User: The target is a bacterial DUF1844 domain-containing protein.

Target sequence: MKSEEVGSKPGSENQADEKLLALDFSTFVLSLSTTALYQMGRVPDPETGAKIEPNRVIAQQTIDTIEMLREKTRGNLEPDEAKLIDSLLYELRLQFVEPAD

Starting binder: DKDKEKEEEEELLKILRRQIYKLELYIEILEFMLKRVKSGDGDGDDDPDDIDFLKEAIKKYKEYLKENKEMFKEVYDKIKEDD

Predicted structure:
Amino acid sequence: MKSEEVGSKPGSENQADEKLLALDFSTFVLSLSTTALYQMGRVPDPETGAKIEPNRVIAQQTIDTIEMLREKTRGNLEPDEAKLIDSLLYELRLQFVEPAD
Amino acid sequence: DKDKEKEEEEELLKILRRQIYKLELYIEILEFMLKRVKSGDGDGDDDPDDIDFLKEAIKKYKEYLKENKEMFKEVYDKIKEDD
């Protein structure tokens, strides 16, 4: 997976980060989940406290990607991996429909 | 040669800063999910097993964060020592 084409954050993703994601399914799903939250404007920049402008179209695409991963991996995940992706999808769907503050 | 080493260490600091940022976000979403399960605000059938699962996940990523912060400090201190 090329990090530069898949939801790359500006000036952030390096080859080392991609190796970490490829080595751990749970971490990869968390990365996609926080990307979706960032795209929704739900998580602020930890250095500045600023939120980005929401882009619900892109956030929905990221949520759909996580859903596709869940379907493609059904029956092949460790119990904790399955719990995590299910829980993250549930949380992302709630956050997607909740009113922005 | 020293200049090259310093440039590599400064690049490592940038990488570590980005990883720390990502780890802090991972912990934040996990803690938010834990808070939702504890309050019963979620629609899931989350119960004691889901609380324990989230606590263990948070512990894992907090340990990664600690390791990254320690490495950041070591590299940062080395750069300052050479100044």
């Amino acid at each position: 997976m090329k990090s530069e084409e898949v939801g790359s954050k500006p000036g952030s993703e390096n080859q080392a980060d991609e190796k970490l994601l490829a080595l751990d399914f749970s971490t990869f799903v968390l990365s996609l989940s926080t990307t979706a939250l960032y795209q929704m404007g739900r998580v602020p920049d930890p250095e500045t406290g600023a939120k980005i402008e929401p882009n619900r179209v892109i956030a929905q695409q990221t949520i759909d990607t996580i859903e596709m991963l869940r379907e493609k991996t059904r029956g092949n995940l460790e119990p904790d991996e399955a719990k995590l992706i299910d829980s993250l999808l549930y949380e992302l769907r709630l956050q997607f429909v909740e009113p922005a503050d | 040669d020293k200049d090259k080493e310093k440039e590599e260490e400064e690049e490592l600091l940038k990488i570590l800063r980005r990883q720390i940022y990502k780890l802090e976000l991972y912990i934040e979403i996990l803690e938010f999910m834990l808070k939702r399960v504890k309050s019963g605000d979620g629609d899931g059938d989350d119960d004691p097993d889901d609380i324990d699962f989230l606590k263990e996940a948070i512990k894992k990523y907090k340990e990664y964060l600690k390791e990254n912060k320690e490495m950041f400090k070591e590299v940062y201190d080395k750069i300052k020592e050479d100044d």

Reply: All structures and binding effects described here are computed predictions, not measurements.

User: The first trial gives the binder methionine in place of Phe32, leucine in place of Arg36 and asparagine in place of Phe53. What happens?

Reply: The modelled interface deteriorates sharply, so the starting design remains the reference. On the binder's first helix, Phe32 rests against target Glu91, while Arg36 forms a salt bridge with it and touches target Leu94. Their replacements give up nearly all of this. On the second helix, small, polar Asn53 only grazes target Lys83 and Leu84, which phenylalanine covers. Any of these losses could contribute.

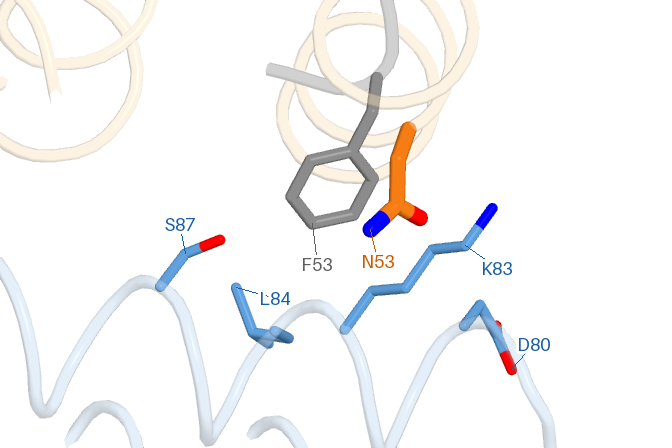
Asparagine in place of Phe53 near target Asp80, Lys83 and Leu84, with the old side chain gray, the new orange and target residues blue. These views use one predicted model apiece and draw its polar contacts as dashes; some don't hold up in repeat predictions, and the text doesn't count them.

User: What about alanine in place of Glu24, threonine in place of Ile29 and leucine in place of Arg36?

Reply: This is predicted to be very damaging. Position 24 has no lasting contact either way. Thr29 hydrogen-bonds to target Thr34 but abandons isoleucine's hydrophobic partners, target Leu37 and Leu88. Leu36 touches target Gln95 and cannot keep the salt bridge.

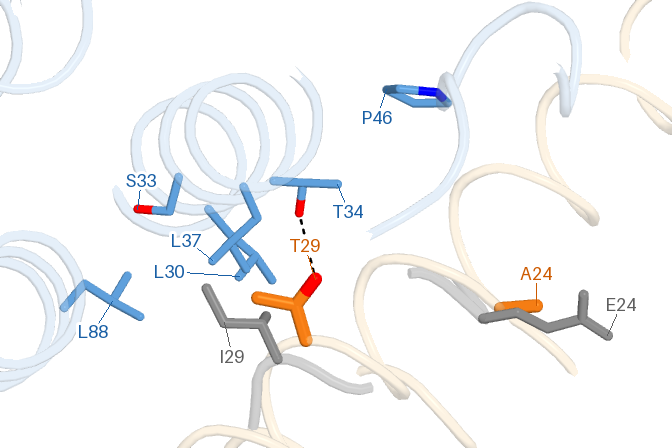
Threonine in place of Ile29 and alanine in place of Glu24, with target Thr34, Leu37 and Leu88.

User: And glutamine in place of Tyr26, with tryptophan in place of Tyr61?

Reply: The pair is computed to be unfavorable. Tyr26, on the first helix, spans target Thr27, Leu30, Ser31 and Thr34; glutamine reaches only the leucine. On the second helix, Trp61 still lies against the target, but lacks the hydroxyl and loses tyrosine's hydrogen bonds to target Thr27.

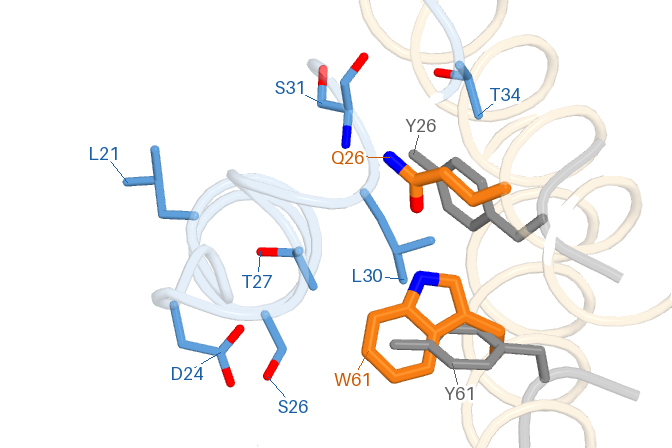
Tryptophan in place of Tyr61 and glutamine in place of Tyr26, near target Thr27, Leu30 and Thr34.

User: How does the binder fare with methionine in place of both Tyr26 and Phe53, plus glycine in place of Leu30?

Reply: The modelled interface deteriorates severely, and no reliable binding arrangement emerges. Binder Leu30 normally meets the target's own Leu30. Glycine removes that side chain and may loosen the helix, though the mutations cannot be judged separately.

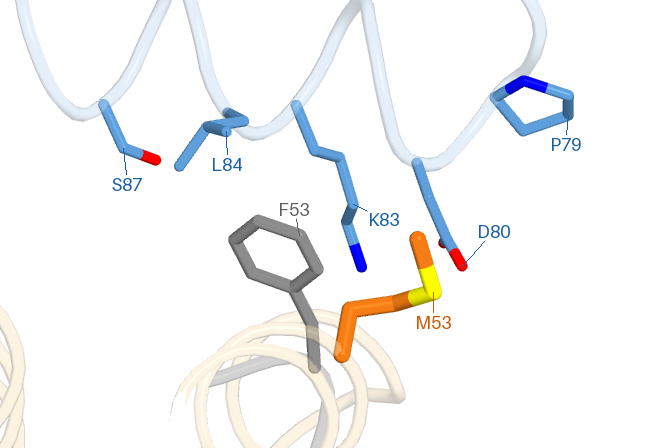
Methionine in place of Phe53, overlaid on the reference pose near target Lys83 and Leu84.

User: What follows from glutamate in place of Lys22 and alanine in place of Tyr26?

Reply: They are predicted to be damaging. Glu22 adds a hydrogen bond to target Ser31, but Ala26 retains only target Leu30. The new bond apparently cannot make up for the ring's broad coverage.

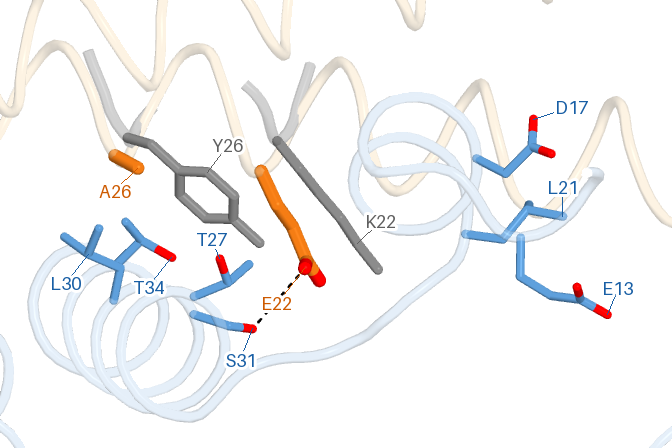
Alanine in place of Tyr26 and glutamate in place of Lys22, near target Leu30, Ser31 and Thr34.

User: Suppose the binder has tyrosine in place of Arg36 and glutamate in place of Asp50?

Reply: That is computed to be highly unfavorable. The binder shifts, with Tyr36 against target Tyr90 and Glu50, on the second helix, hydrogen-bonded to target Ser87. The original salt bridges to target Glu91 and Lys83 both vanish, although position 50 keeps its charge.

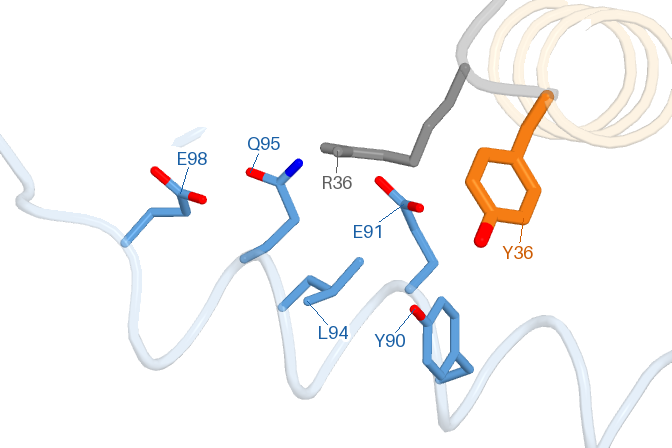
Tyrosine in place of Arg36, near target Tyr90, Glu91 and Leu94.

User: What about methionine in place of both Gln19 and Arg36, with isoleucine in place of Leu30?

Reply: The predicted damage is severe, leaving the binder's placement uncertain. Gln19 only brushes target Asp17, so the likelier causes are the lost charge at 36 and isoleucine's different branching at 30.

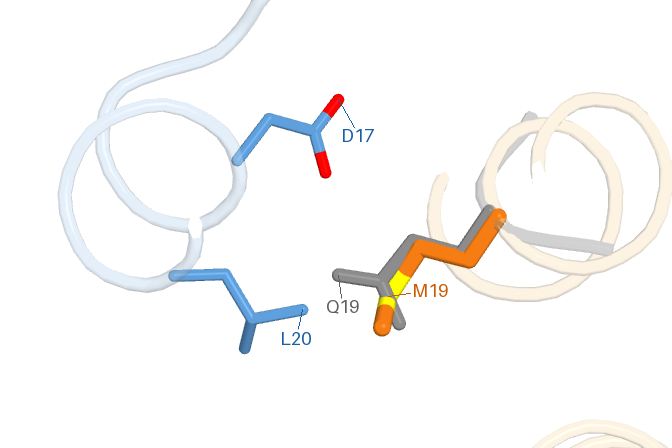
Methionine in place of Gln19, overlaid on the reference pose near target Asp17 and Leu20.

User: And aspartate in place of Leu30, with tryptophan in place of Arg36?

Reply: The modelled interface deteriorates drastically, again without a trustworthy pose. Aspartate would put a charge against target Leu30, and tryptophan cannot form a salt bridge with target Glu91. Either could be costly.

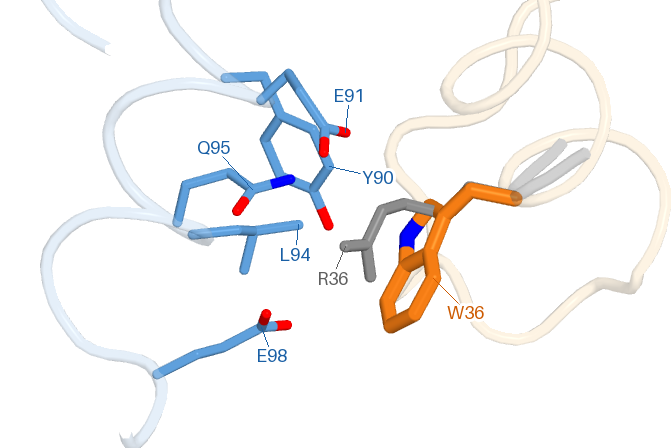
Tryptophan in place of Arg36, overlaid on the reference pose near target Glu91 and Leu94.

User: How about asparagine in place of Arg18, leucine in place of Tyr26 and methionine in place of Phe53?

Reply: Together they are computed to be strongly unfavorable, and the binder moves. Position 18 makes no stable contact before or after. Leu26 keeps target Leu30 and Thr34 but misses Thr27 and Ser31, suggesting that hydrophobicity alone cannot replace tyrosine. Met53 trades target Leu84 for Asp80.

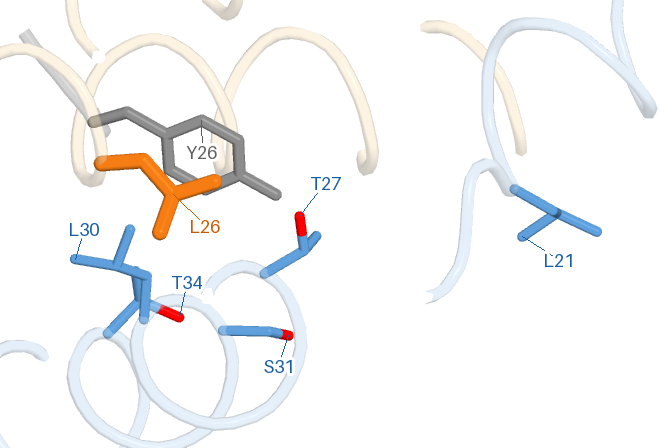
Leucine in place of Tyr26, near target Thr27, Leu30, Ser31 and Thr34.

User: What do histidine in place of Tyr21 and asparagine in place of Asp50 do?

Reply: They are predicted to be tolerated, without displacing the reference. On the first helix, histidine preserves tyrosine's contact with Pro46 in a target loop. Neutral Asn50 loses the salt bridge to target Lys83, so that pairing seems dispensable.

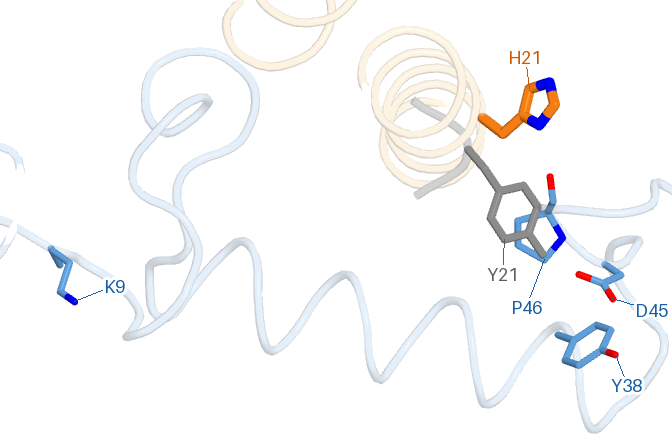
Histidine in place of Tyr21, near target Asp45 and Pro46.

User: And threonine in place of Arg18, histidine in place of Tyr26 and asparagine in place of Phe53?

Reply: The modelled interface deteriorates greatly. Thr18 makes no lasting contact. His26 keeps much of tyrosine's footprint, but loses target Thr27, and binder Tyr61 loses its bond to that residue's backbone. Asn53 leaves target Leu84 uncovered. New polar contacts elsewhere do not appear to compensate.

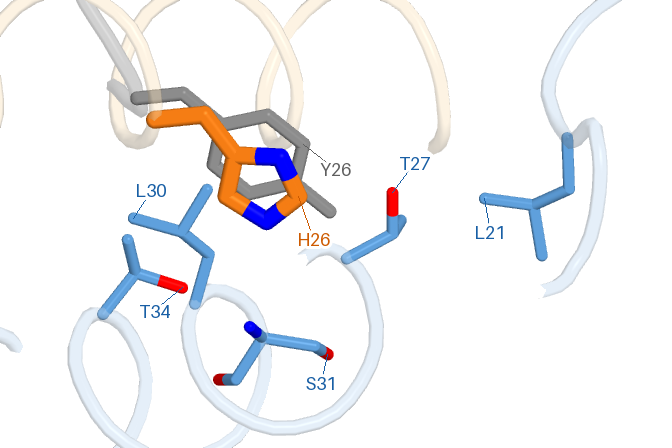
Histidine in place of Tyr26, near target Thr27, Leu30, Ser31 and Thr34.

User: What about leucine in place of Arg17, with glutamate in place of both Asp50 and Lys60?

Reply: This is predicted to be highly damaging, and no dependable pose results. Arg17 has no regular partner, but Lys60, on the second helix, pairs with target Asp24. Reversing that charge plausibly creates repulsion, though the longer acid at 50 may also matter.

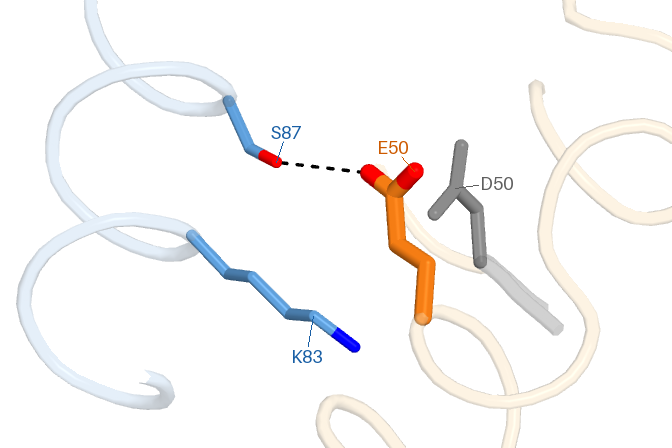
Glutamate in place of Asp50, near target Lys83 and Ser87.

User: What happens with lysine in place of Glu56 and phenylalanine in place of Ala57?

Reply: The modelled interface improves, and this design becomes the reference. Neither original residue, both on the second helix, engages the target consistently. Lys56 now forms a salt bridge with target Asp80, and Phe57 nestles against target Ser26, Asp80 and Leu84. Binder Lys60 also gains a hydrogen bond to target Ser26. Complementary charge and filled space may both help.

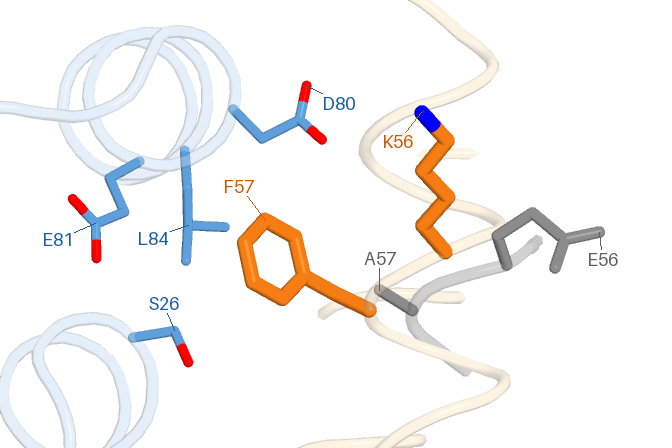
Phenylalanine in place of Ala57 and lysine in place of Glu56, near target Ser26, Asp80 and Leu84.

User: From there, what about phenylalanine in place of Gln19 and isoleucine in place of Tyr26?

Reply: The result is computed to be unfavorable. Phe19 adds target Lys19 to glutamine's contact with Leu20, but Ile26 loses target Ser31 and Thr34. Reduced coverage at 26 is again the likely cost.

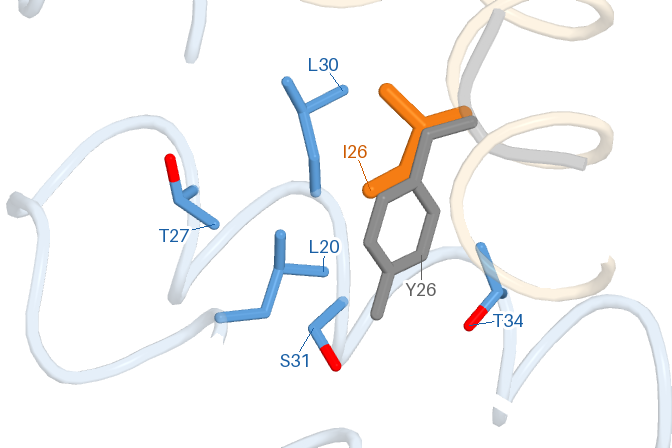
Isoleucine in place of Tyr26, near target Leu30, Ser31 and Thr34.

User: And phenylalanine in place of Tyr21, with glutamate in place of Asp49?

Reply: The predicted effect is neutral, so the reference stays. Phe21 touches target Pro44 as well as Pro46, suggesting the hydroxyl is unnecessary. On the second helix, Glu49 swaps a backbone hydrogen bond with target Lys83 for a salt bridge, while binder contacts with target Glu47 disappear.

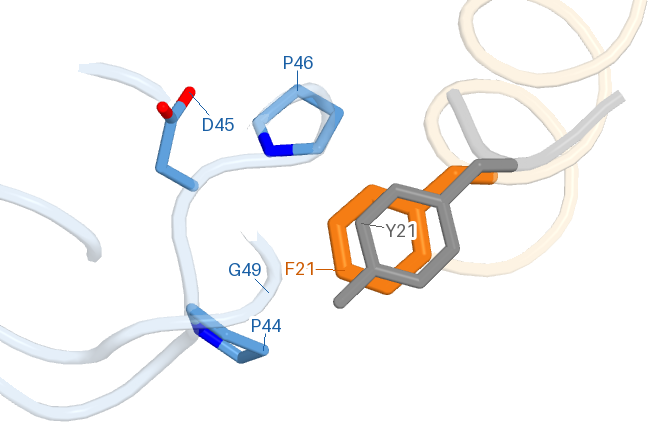
Phenylalanine in place of Tyr21, near target Pro44 and Pro46.

User: What about asparagine in place of Gln19, threonine in place of Asp50 and methionine in place of Phe53?

Reply: The combination is predicted to be advantageous and becomes the reference. Asn19 contacts target Leu21 instead of Leu20. Thr50 skims target Ser87, where aspartate by now scarcely reaches Lys83. Met53 keeps target Asp80, Lys83 and Leu84 but loses Ser87. These contacts do not clearly explain the gain. Met53 also appears in earlier, unfavorable trials, but those replace Tyr26 and lack Phe57.

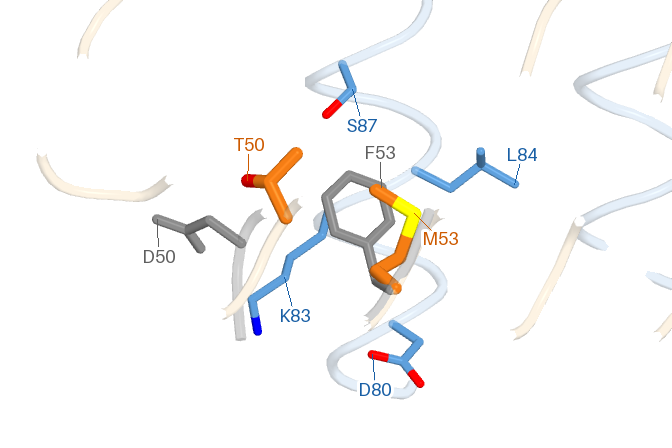
Methionine in place of Phe53 and threonine in place of Asp50, near target Asp80, Lys83, Leu84 and Ser87.

User: How do alanine in place of both Lys4 and Val37, and isoleucine in place of Tyr21, compare?

Reply: The modelled interface is essentially unchanged, and they are not kept. First-helix positions 4 and 37 have no persistent target contact. Ile21 still meets target Pro46, which apparently needs no aromatic partner.

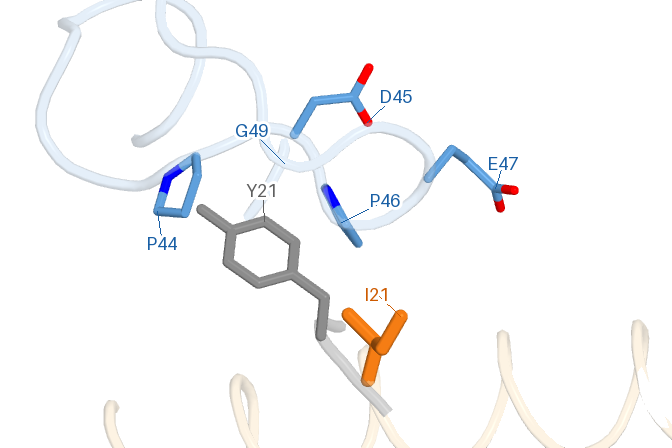
Isoleucine in place of Tyr21, near target Pro44 and Pro46.

User: And histidine in place of Asn68, with lysine in place of Glu74?

Reply: These second-helix mutations are predicted to be tolerated, with no gain. His68 stays against target Leu20 but loses asparagine's hydrogen bond to its backbone, apparently at little cost. Position 74 has no regular contact with either charge.

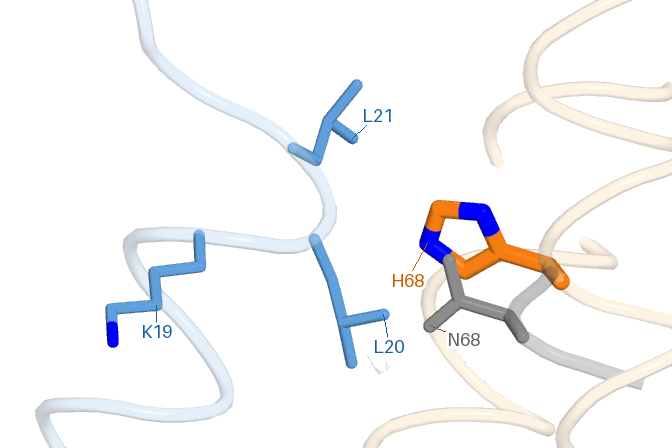
Histidine in place of Asn68, near target Lys19, Leu20 and Leu21.

User: Which design is best overall?

Reply: The one carrying Asn19, Thr50, Met53, Lys56 and Phe57. Its predicted interface is confident and far better than the starting one.

Final binder: DKDKEKEEEEELLKILRRNIYKLELYIEILEFMLKRVKSGDGDGDDDPDTIDMLKKFIKKYKEYLKENKEMFKEVYDKIKEDD

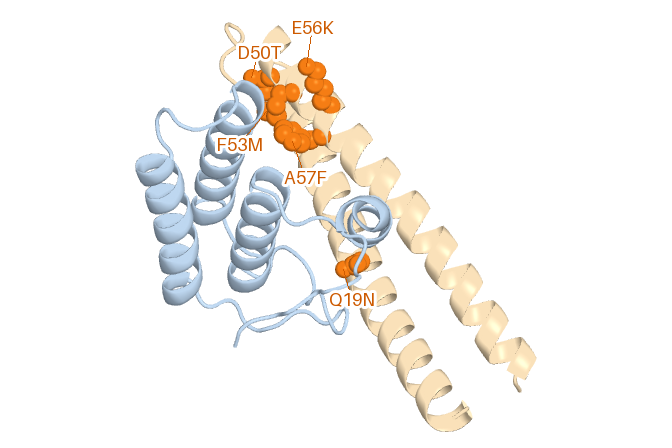
The final complex, with the target pale blue, the binder pale orange and side chains differing from the start as orange spheres.

User: What does this target want from a binder?

Reply: The predictions favor a hydrophobic center bordered by complementary charges, although combined mutations make individual roles inferences. On the binder's first helix, they favor Tyr26 across target Leu30, Ser31 and Thr34, with nonpolar Ile29, Leu30 and Met33 against the target's leucines, and Phe32 and positively charged Arg36 at target Glu91.

On the second helix, they favor methionine or phenylalanine at 53 and a ring at 57 over target Leu84, lysines at 56 and 60 facing target Asp80 and Asp24, and Tyr61 hydrogen-bonding to target Thr27. Binder positions 21, 49 and 68 appear more permissive.

They argue against replacing binder Tyr26, Leu30 or Arg36, against small polar residues at 29 or 53, and against glutamate at 50 or 60.